Designing an antibody Fv against an Asticcacaulis helix-turn-helix protein

A surface that mixes arginines and glutamates with small hydrophobic patches poses an awkward problem: a binder must cover the nonpolar parts while making up for the water that nearby charges lose. This site, on a helix-turn-helix domain protein from Asticcacaulis, was such a surface. All structures and outcomes here were computed rather than measured.

Target: MDVQALIGWNVSRLRKKAELSQEELALRVEVVAQTYISNLEAGKCNPTAVTLYLIARALSVNVSELFATDGVPLTLTEGPVKIRSGRSGKKTI

Starting Fv: VH: EVQLVESGGVVVQPGGSLRLSCAASGFTFSSYAMSWVRQAPGKGLEWVSLIYRKKGKAYYADSVKGRFTISRDNSKNSLYLQMSSLRAEDTALYYCASFTGLPGFGIPLGMDVWGKGTTVTVSS VL: DIQMTQSPSSLSASVGDRVTITCQASQVINEFLNWYQQKPGKAPKLLIYDTSNLHTGVPSRFSGSGSGTDFTFTISSLQPEDIATYYCQQEYNFRYTFGPGTKVDIK

Modelled complex:
């Protein structure tokens, strides 16, 4: 399970469904820049719960949809949980 | 006192142009998204347009897209609606409204401060 | 644009009655629905945001519920000052649509 990549995949999908650019989504969330959205969608971020809530509201979805697994590539949901360091953390796998 | 005051509504001919203004006072205007909402005589509310507090990103109802332009001047605490190619169905009372929401976040949560409106009549 | 419908278009009830108004969206809008009150000759007033949250200063006799496409607004005990037209309004994807309104009178 690659949770950060799963969140990124869902944010990208939901943003495109809403017909938003990454810049427009960042404008709605405001506390993040467009580059943060780009990195988030690439699976490079471990966002806070508040950041996830604000992103979900900006996308007009429930926060649970950011973790949806339906239609997601099996490479994101298979195997042990992956933890990517955004800064100085260690991979457990 | 929190207040929104619209002005500029007049009688105008079809195909004409008109600019509406909304003056804000009693709150930090630059911290809130703003909207125009209209109400034709004896009819319900119709959302017209929304503008973000930063960068002037704007959204429009399909009925006015391409004909109306919303803008704001945060240094003057003012919201504007430039209307062109006016039609009889644009006849309405035009309200200026401010969104509620968390200060410092660009996410509106409904329109909680409204002006009294300014009347636009499109008539030959 | 998302179409909104309201039922009934008008109603007449006695003081103290429970009043229920329904609102339906043409597509799923999750919980992103607000309710407004407009008294004759006045600007609209926000009552409820995000389906069920009372706006500051709104009496507790007003409530909202629903999700997806079907939403309900309730006045638990109608008061004389509640004579108004009530509008639902969706805010899905920051493109707004009002319902046609429900006129509430005292008989």
């Amino acid at each position: 399970m690659d949770v950060q990549a799963l969140i990124g995949w869902n944010v990208s999908r939901l943003r495109k469904k809403a017909e938003l650019s990454q810049e427009e989504l960042a404008l709605r969330v405001e506390v993040v820049a467009q580059t943060y959205i780009s990195n988030l969608e690439a699976g490079k971020c471990n966002p806070t719960a508040v950041t996830l809530y604000l992103i979900a509201r900006a996308l007009s979805v429930n926060v649970s949809e950011l973790f949806a697994t339906d239609g997601v590539p099996l490479t994101l949901t298979e195997g042990p949980v992956k933890i990517r360091s955004g800064r100085s953390g260690k991979k457990t796998i | 006192e929190v207040q929104l005051v619209e002005s500029g509504g007049v009688v105008v001919q079809p195909g004409g142009s008109l600019r509406l203004s909304c003056a804000a006072s009693g709150f930090t205007f630059s911290s809130y998204a703003m909207s125009w909402v209209r109400q034709a005589p004896g009819k319900g509310l119709e959302w017209v347009s929304l503008i973000y507090r930063k960068k002037g990103k704007a959204y429009y109802a399909d009925s006015v897209k391409g004909r109306f332009t919303i803008s704001r001047d945060n240094s003057k605490n003012s919201l504007y609606l430039q209307m062109s190619s006016l039609r009889a169905e644009d006849t309405a009372l035009y309200y200026c409204a401010s969104f509620t929401g968390l200060p410092g976040f660009g996410i509106p949560l409904g329109m909680d401060v409204w002006g009294k409106g300014t009347t636009v009549t499109v008539s030959s | 644009d998302i179409q909104m419908t309201q039922s009934p278009s008008s109603l007449s009830a006695s003081v103290g009655d429970r009043v229920t108004i329904t609102c339906q969206a043409s597509q799923v809008i999750n919980e992103f629905l607000n309710w407004y009150q407009q008294k004759p000759g006045k600007a609209p007033k926000l009552l409820i945001y995000d389906t069920s949250n009372l706006h500051t200063g709104v009496p507790s006799r007003f409530s909202g519920s629903g999700s997806g496409t079907d939403f309900t607004f309730t006045i638990s005990s109608l008061q004389p000052e509640d004579i108004a037209t009530y509008y639902c309004q969706q805010e899905y994807n920051f493109r707004y649509t009002f319902g046609p309104g429900t006129k509430v009178d005292i008989k």

Binder residues are marked HC (heavy chain) or LC (light chain), and unmarked residues belong to the target. Numbering is sequential along each chain and follows no antibody scheme. Each trial began from the best design so far, called the parent.

Trial 1. HC R53S and LC E91R replaced two salt-bridging residues, which had paired with E30 and R57 respectively. In predicted binding, the variant was far inferior to the parent. No reliable pose emerged. Arginine facing R57 may have caused repulsion, although neither change was tested alone.

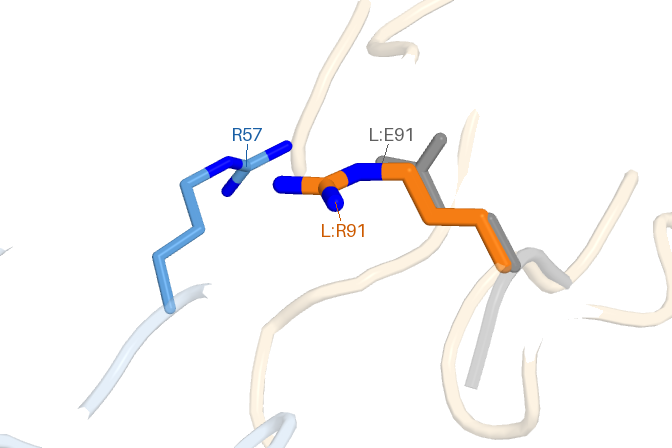
LC E91R near R57, with the variant laid onto the parent's pose, the old side chain gray, the new one orange and the target blue. In every panel, a dashed line is a polar contact in that particular model; the text follows the consensus of the predictions, so the two can differ.

Trial 2. HC F105V shrank a CDR-H3 residue lying against V31 and L54, while LC N30Y replaced a hydrogen bond partner of the S60 backbone. The modelled interaction was weaker than the parent's. The binder's placement was uncertain, but valine may have covered the hydrophobic patch less fully.

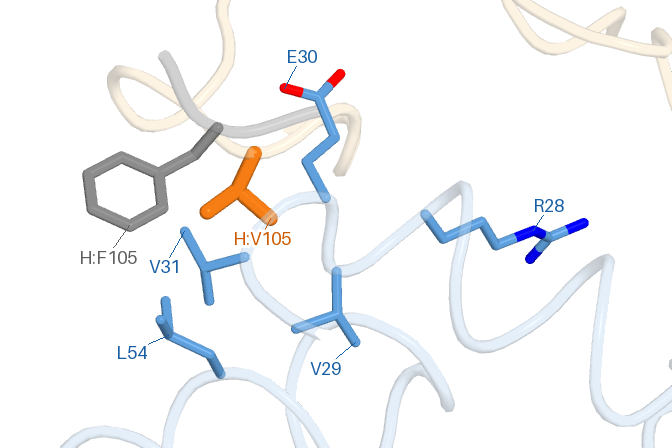
HC F105V with R28, V29, E30, V31 and L54.

Trial 3. LC F32Y/Y92L altered two aromatics, the first resting on R57, S60 and V61, the second on S60. Predicted binding trailed the parent's by a wide margin. With no dependable structure, an awkwardly buried hydroxyl and the loss of a flat ring both remained possible causes.

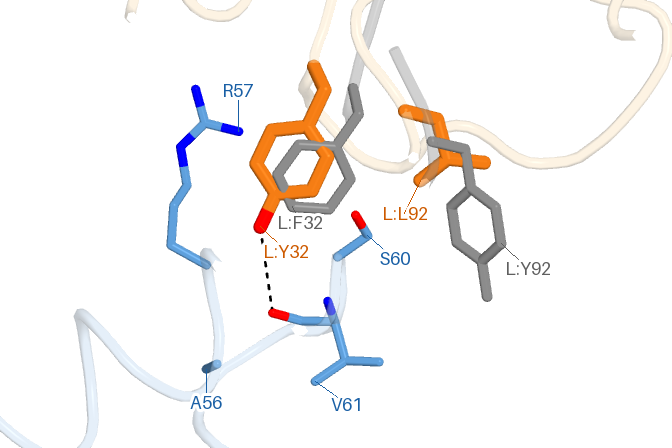
LC F32Y/Y92L beside A56, R57, S60 and V61.

Trial 4. HC R53I removed the CDR-H2 charge paired with E30, and LC E31D shortened a residue that grazed N62. Computed binding was on par with the parent, which was retained. The backbones of HC I53 and HC K54 hydrogen-bonded to E30, HC Y52 bonded to the R28 backbone, and LC D31 made no lasting contact. These bonds may have offset the lost salt bridge.

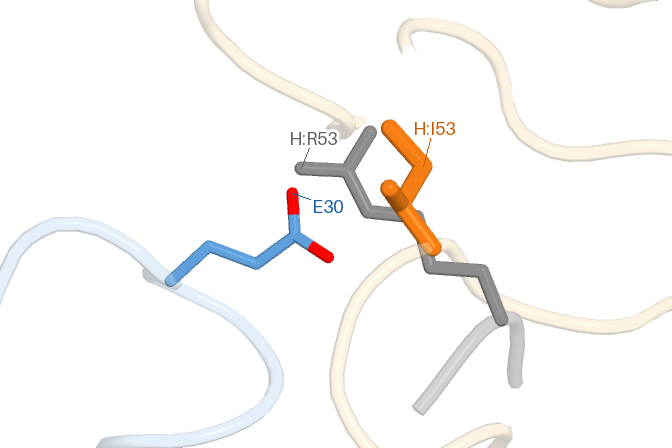
HC R53I next to E30.

Trial 5. LC N30K/Y92L/F94W changed two residues contacting S60 and a CDR-L3 ring set against R28 and A58. The predicted interaction was much weaker than the parent's. No trustworthy contacts were available to explain it. LC Y92L had now appeared in two large losses, always alongside other changes.

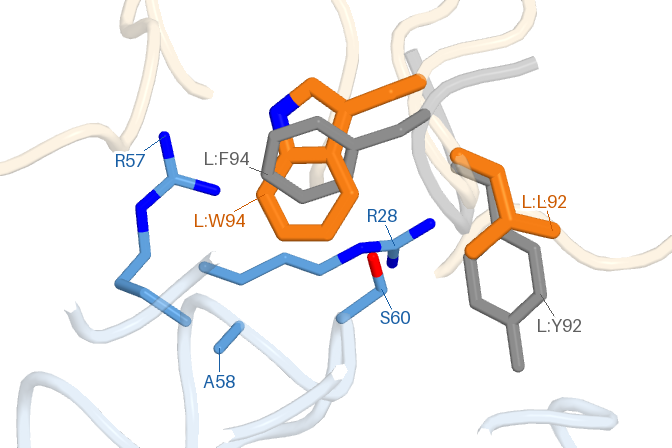
LC Y92L/F94W with R28, R57, A58 and S60.

Trial 6. LC E31N/D50Y removed two acids, one brushing N62 and the other, in CDR-L2, salt-bridged to R57. Modelled binding fell far behind the parent's. The pose was unresolved, but depriving R57 of a counter-charge seemed the likelier cause.

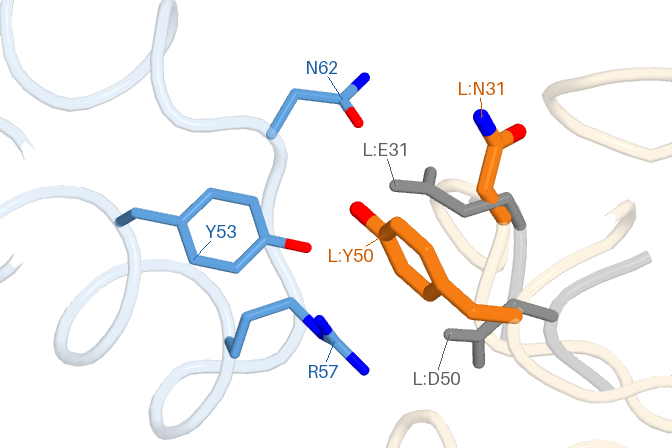
LC E31N/D50Y near Y53, R57 and N62.

Trial 7. HC R53L/L109Y and LC N30Y replaced, in order, the E30 salt bridge partner, a leucine against R57 and the asparagine bonded to the S60 backbone. The variant was predicted to be far inferior to the parent. It could not be placed reliably, so crowding of R57 by HC Y109 was only a conjecture.

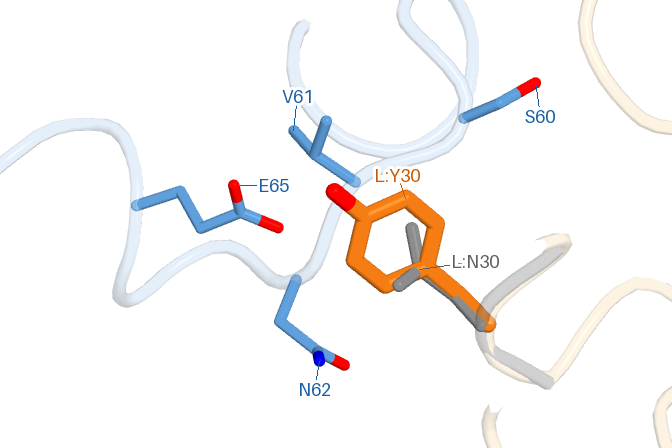
LC N30Y near S60, V61, N62 and E65, with the variant laid onto the parent's pose.

Trial 8. HC Y52L replaced a CDR-H2 ring lying on L27 and R28, and LC N93H replaced a CDR-L3 residue hydrogen-bonded to R28 and, through its backbone, to S60. The computed interaction was stronger than the parent's, and both changes were carried forward. LC H93 kept those bonds, added one to the L59 backbone and nestled against L59 and S60. HC L52 touched R28 and E30, and the backbones of HC R53 and HC K54 took over from HC G106 in bonding to E30. Histidine offers polar atoms on a flat packing surface, which plausibly helped, though its contribution was not isolated.

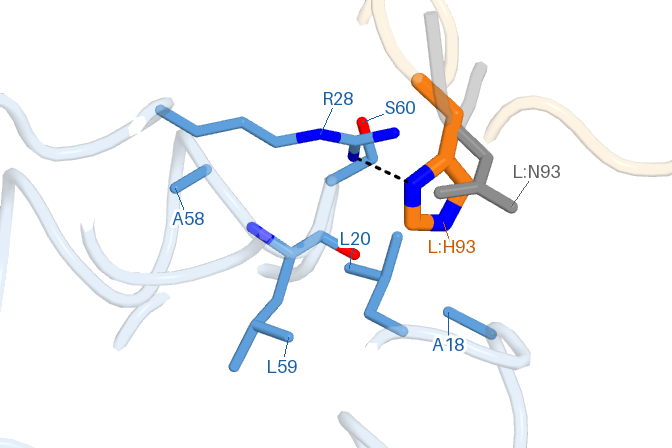
LC N93H among A18, L20, R28, A58, L59 and S60.

Trial 9. HC A33D put an acid at a CDR-H1 position without steady contact, and LC N30Y again replaced the asparagine that had bonded to S60. Predicted binding surpassed the parent's, and both changes were kept. The pose shifted, with HC D33 salt-bridging R28 and LC Y30 lying across N62 and E65. CDR-H2 gave up several E30 contacts, and HC R53 met R28 despite their like charges. Since LC Y30 had featured in two earlier losses, its value may have depended on its companions or on the new pose.

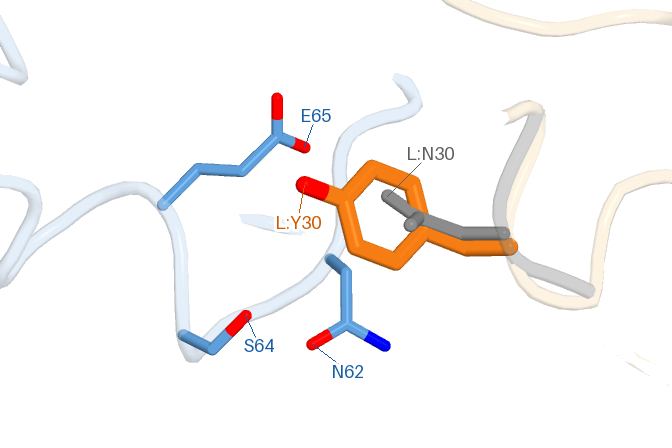
LC N30Y beside N62, S64 and E65, with the old binder laid onto the new pose.

Trial 10. HC L109I altered a residue now only skimming R57, and LC Y92D replaced a tyrosine that lay on V61 and E65 and hydrogen-bonded to the latter. In modelled binding, the variant was inferior to the parent. HC I109 made no steady contact, LC D92 sat close to E65, and LC E31 lost a salt bridge to R57. Trading a hydrogen-bonding ring for repulsion between acids probably hurt.

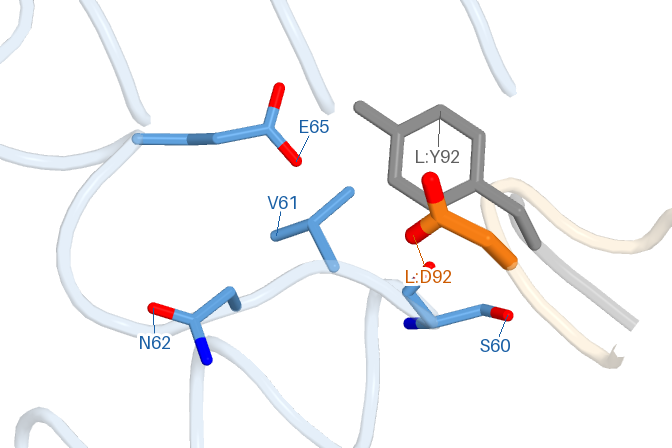
LC Y92D with S60, V61, N62 and E65.

Trial 11. LC E31Y/H93P replaced a glutamate engaging R57 and N62, and the histidine, which now touched L14, K17, A18 and V61 and bonded to the L14 and S60 backbones. The expected interaction was weaker than the parent's. LC Y31 found no stable partner, and LC P93 merely rested on S60. Proline lacks both a backbone NH and a polar side chain, which could explain the missing bonds there.

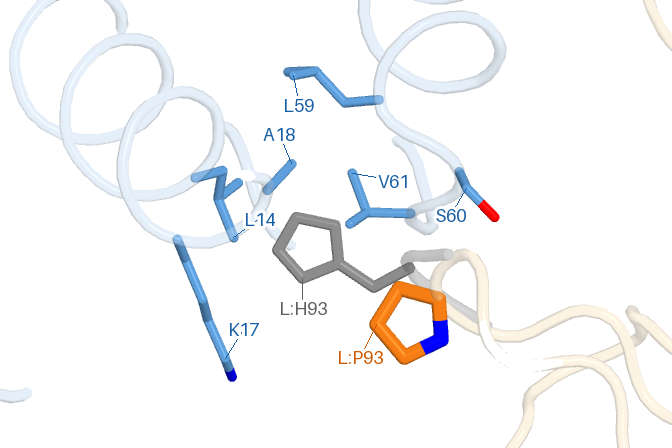
LC H93P among L14, K17, A18, L59, S60 and V61.

Trial 12. HC D33Y/Y59L and LC H93V replaced the acid paired with R28, a tyrosine touching A18 and bonded to its backbone, and the histidine reaching L14. Computed binding lagged far behind the parent's. The binder shifted, putting HC Y33 against E30, HC L59 against R28, and LC V93 against L20 and L59. The new contacts apparently could not repay the lost salt bridge and hydrogen bonds.

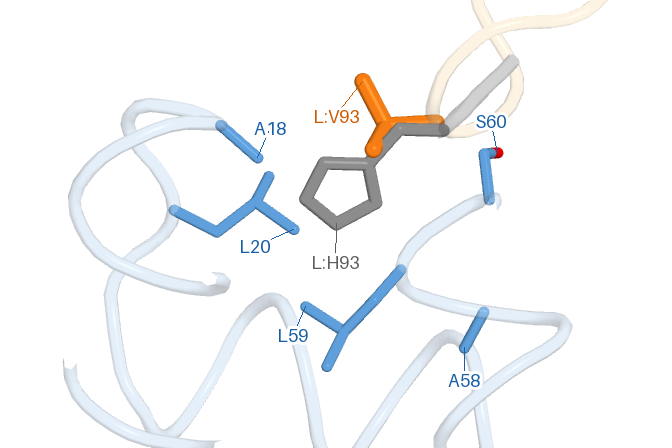
LC H93V near A18, L20, A58, L59 and S60, with the old binder laid onto the new pose.

Trial 13. HC I107N/L109S made two CDR-H3 residues polar, one lying on R57 and one grazing it, while LC Y92F removed the hydroxyl from the tyrosine bonded to E65. The variant was predicted to be inferior to the parent. Both HC positions kept similar contacts, whereas LC F92 held V61 but lost E65. That pointed tentatively to the hydroxyl, even though LC Y30 gained a bond to E65.

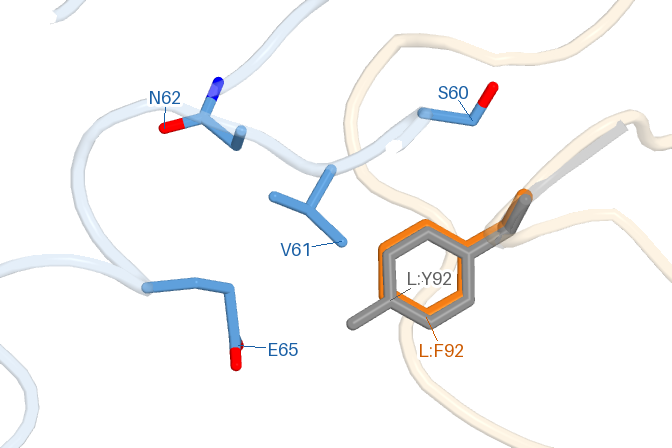
LC Y92F beside S60, V61, N62 and E65.

Trial 14. HC D33S and LC Y30S/H93P replaced the R28 salt bridge partner, the ring over N62 and E65, and the histidine linking L14 and S60. The modelled interaction was much weaker than the parent's. No credible pose remained, perhaps because three anchoring points had gone together.

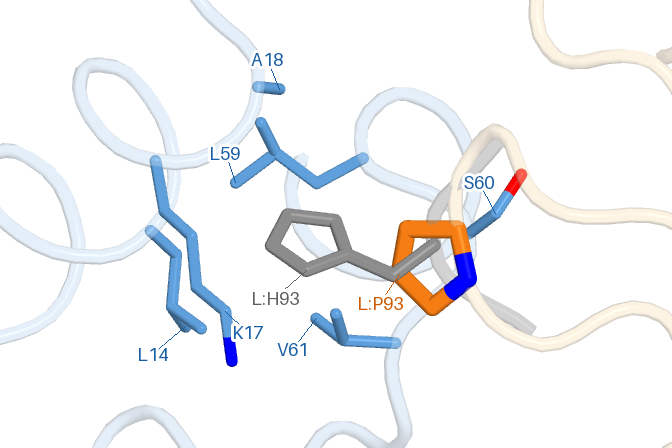
LC H93P near L14, K17, A18 and S60, with the variant laid onto the parent's pose.

Trial 15. HC L109F enlarged the residue skimming R57, and LC Y30S removed the CDR-L1 ring covering N62 and E65. Predicted binding trailed the parent's. HC F109 still hardly reached R57, LC S30 only brushed N62 and E65, and HC K54 gained a salt bridge to E30. Lost aromatic packing was the simplest reading in this pose.

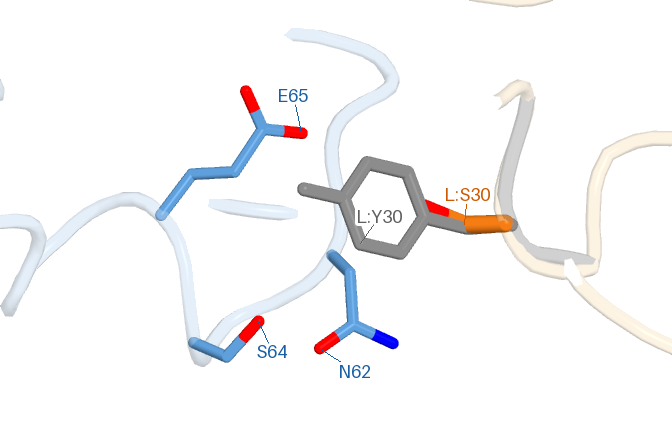
LC Y30S next to N62, S64 and E65.

Trial 16. HC G101Q/P108D/L109I changed three CDR-H3 residues: a glycine without steady contact, a proline lightly touching R28 and R57, and the leucine at the edge of R57. In computed binding, the variant was superior to the parent, and all three changes were kept. HC D108 salt-bridged R28 and bonded to R57 through its backbone, while HC Q101 and HC I109 made no lasting contact. HC K55 gained packing on E24, and HC R53 lost its E30 salt bridge along with its packing and hydrogen bond to R28. A second acid for R28 was the likeliest benefit, though altered loop shape could also have contributed.

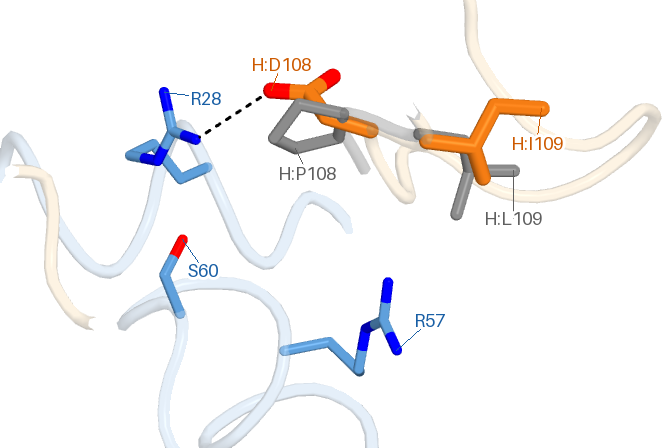
HC P108D/L109I with R28, R57 and S60.

Trial 17. HC L52W/K57H replaced two CDR-H2 residues, a leucine against R28 and a lysine that lay along E19 and L20 and salt-bridged E19. The predicted interaction was far weaker than the parent's. HC W52 touched L20 and R28, HC H57 kept L20 and hydrogen-bonded to E24, and LC F94 lost L20. Losing the E19 pairing, or intrusion by the bulky indole, may have outweighed a restored bridge from HC R53 to E30.

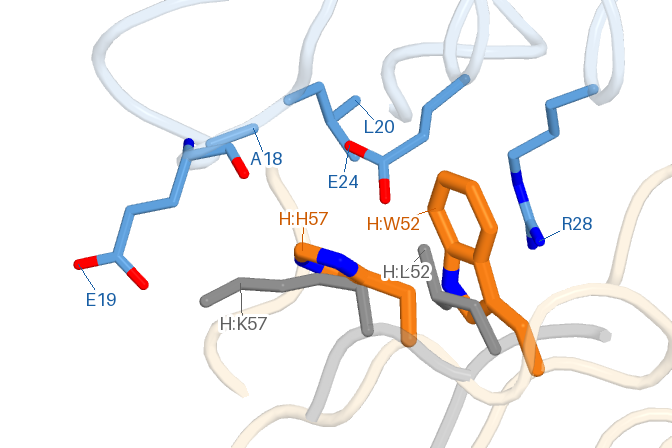
HC L52W/K57H among A18, E19, L20, E24 and R28.

The best design came from trial 16 and was predicted to bind far better than the start. It carried HC A33D/Y52L/G101Q/P108D/L109I and LC N30Y/N93H.

Final Fv: VH: EVQLVESGGVVVQPGGSLRLSCAASGFTFSSYDMSWVRQAPGKGLEWVSLILRKKGKAYYADSVKGRFTISRDNSKNSLYLQMSSLRAEDTALYYCASFTQLPGFGIDIGMDVWGKGTTVTVSS VL: DIQMTQSPSSLSASVGDRVTITCQASQVIYEFLNWYQQKPGKAPKLLIYDTSNLHTGVPSRFSGSGSGTDFTFTISSLQPEDIATYYCQQEYHFRYTFGPGTKVDIK

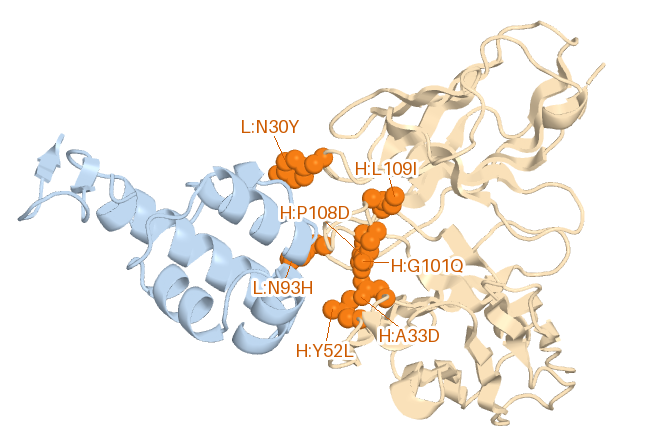
The final complex, with the target pale blue, the binder pale orange and side chains that differ from the start as orange spheres.

The predictions favored acids facing the target's arginines: HC D33 and HC D108 for R28, and LC D50 for R57. Nonpolar side chains flanked these pairs, with HC L52 and LC F94 on R28, and HC I107 and LC F32 on R57. The charges were reversed at E19 and E23, which paired with HC K57 and HC K55, whereas a salt bridge to E30 appeared dispensable.

Elsewhere, the models favored rings that could both pack and hydrogen-bond: tyrosines at LC 30 and LC 92 around V61, N62 and E65, histidine at LC 93 between L14 and S60, and tyrosine at HC 59 beside A18. They disfavored variants that stripped these rings, removed the arginines' acidic partners, set an acid against E65, or combined extra bulk at HC 52 with loss of HC K57. Because every trial combined changes, this overall pattern was better supported than the role of any single residue.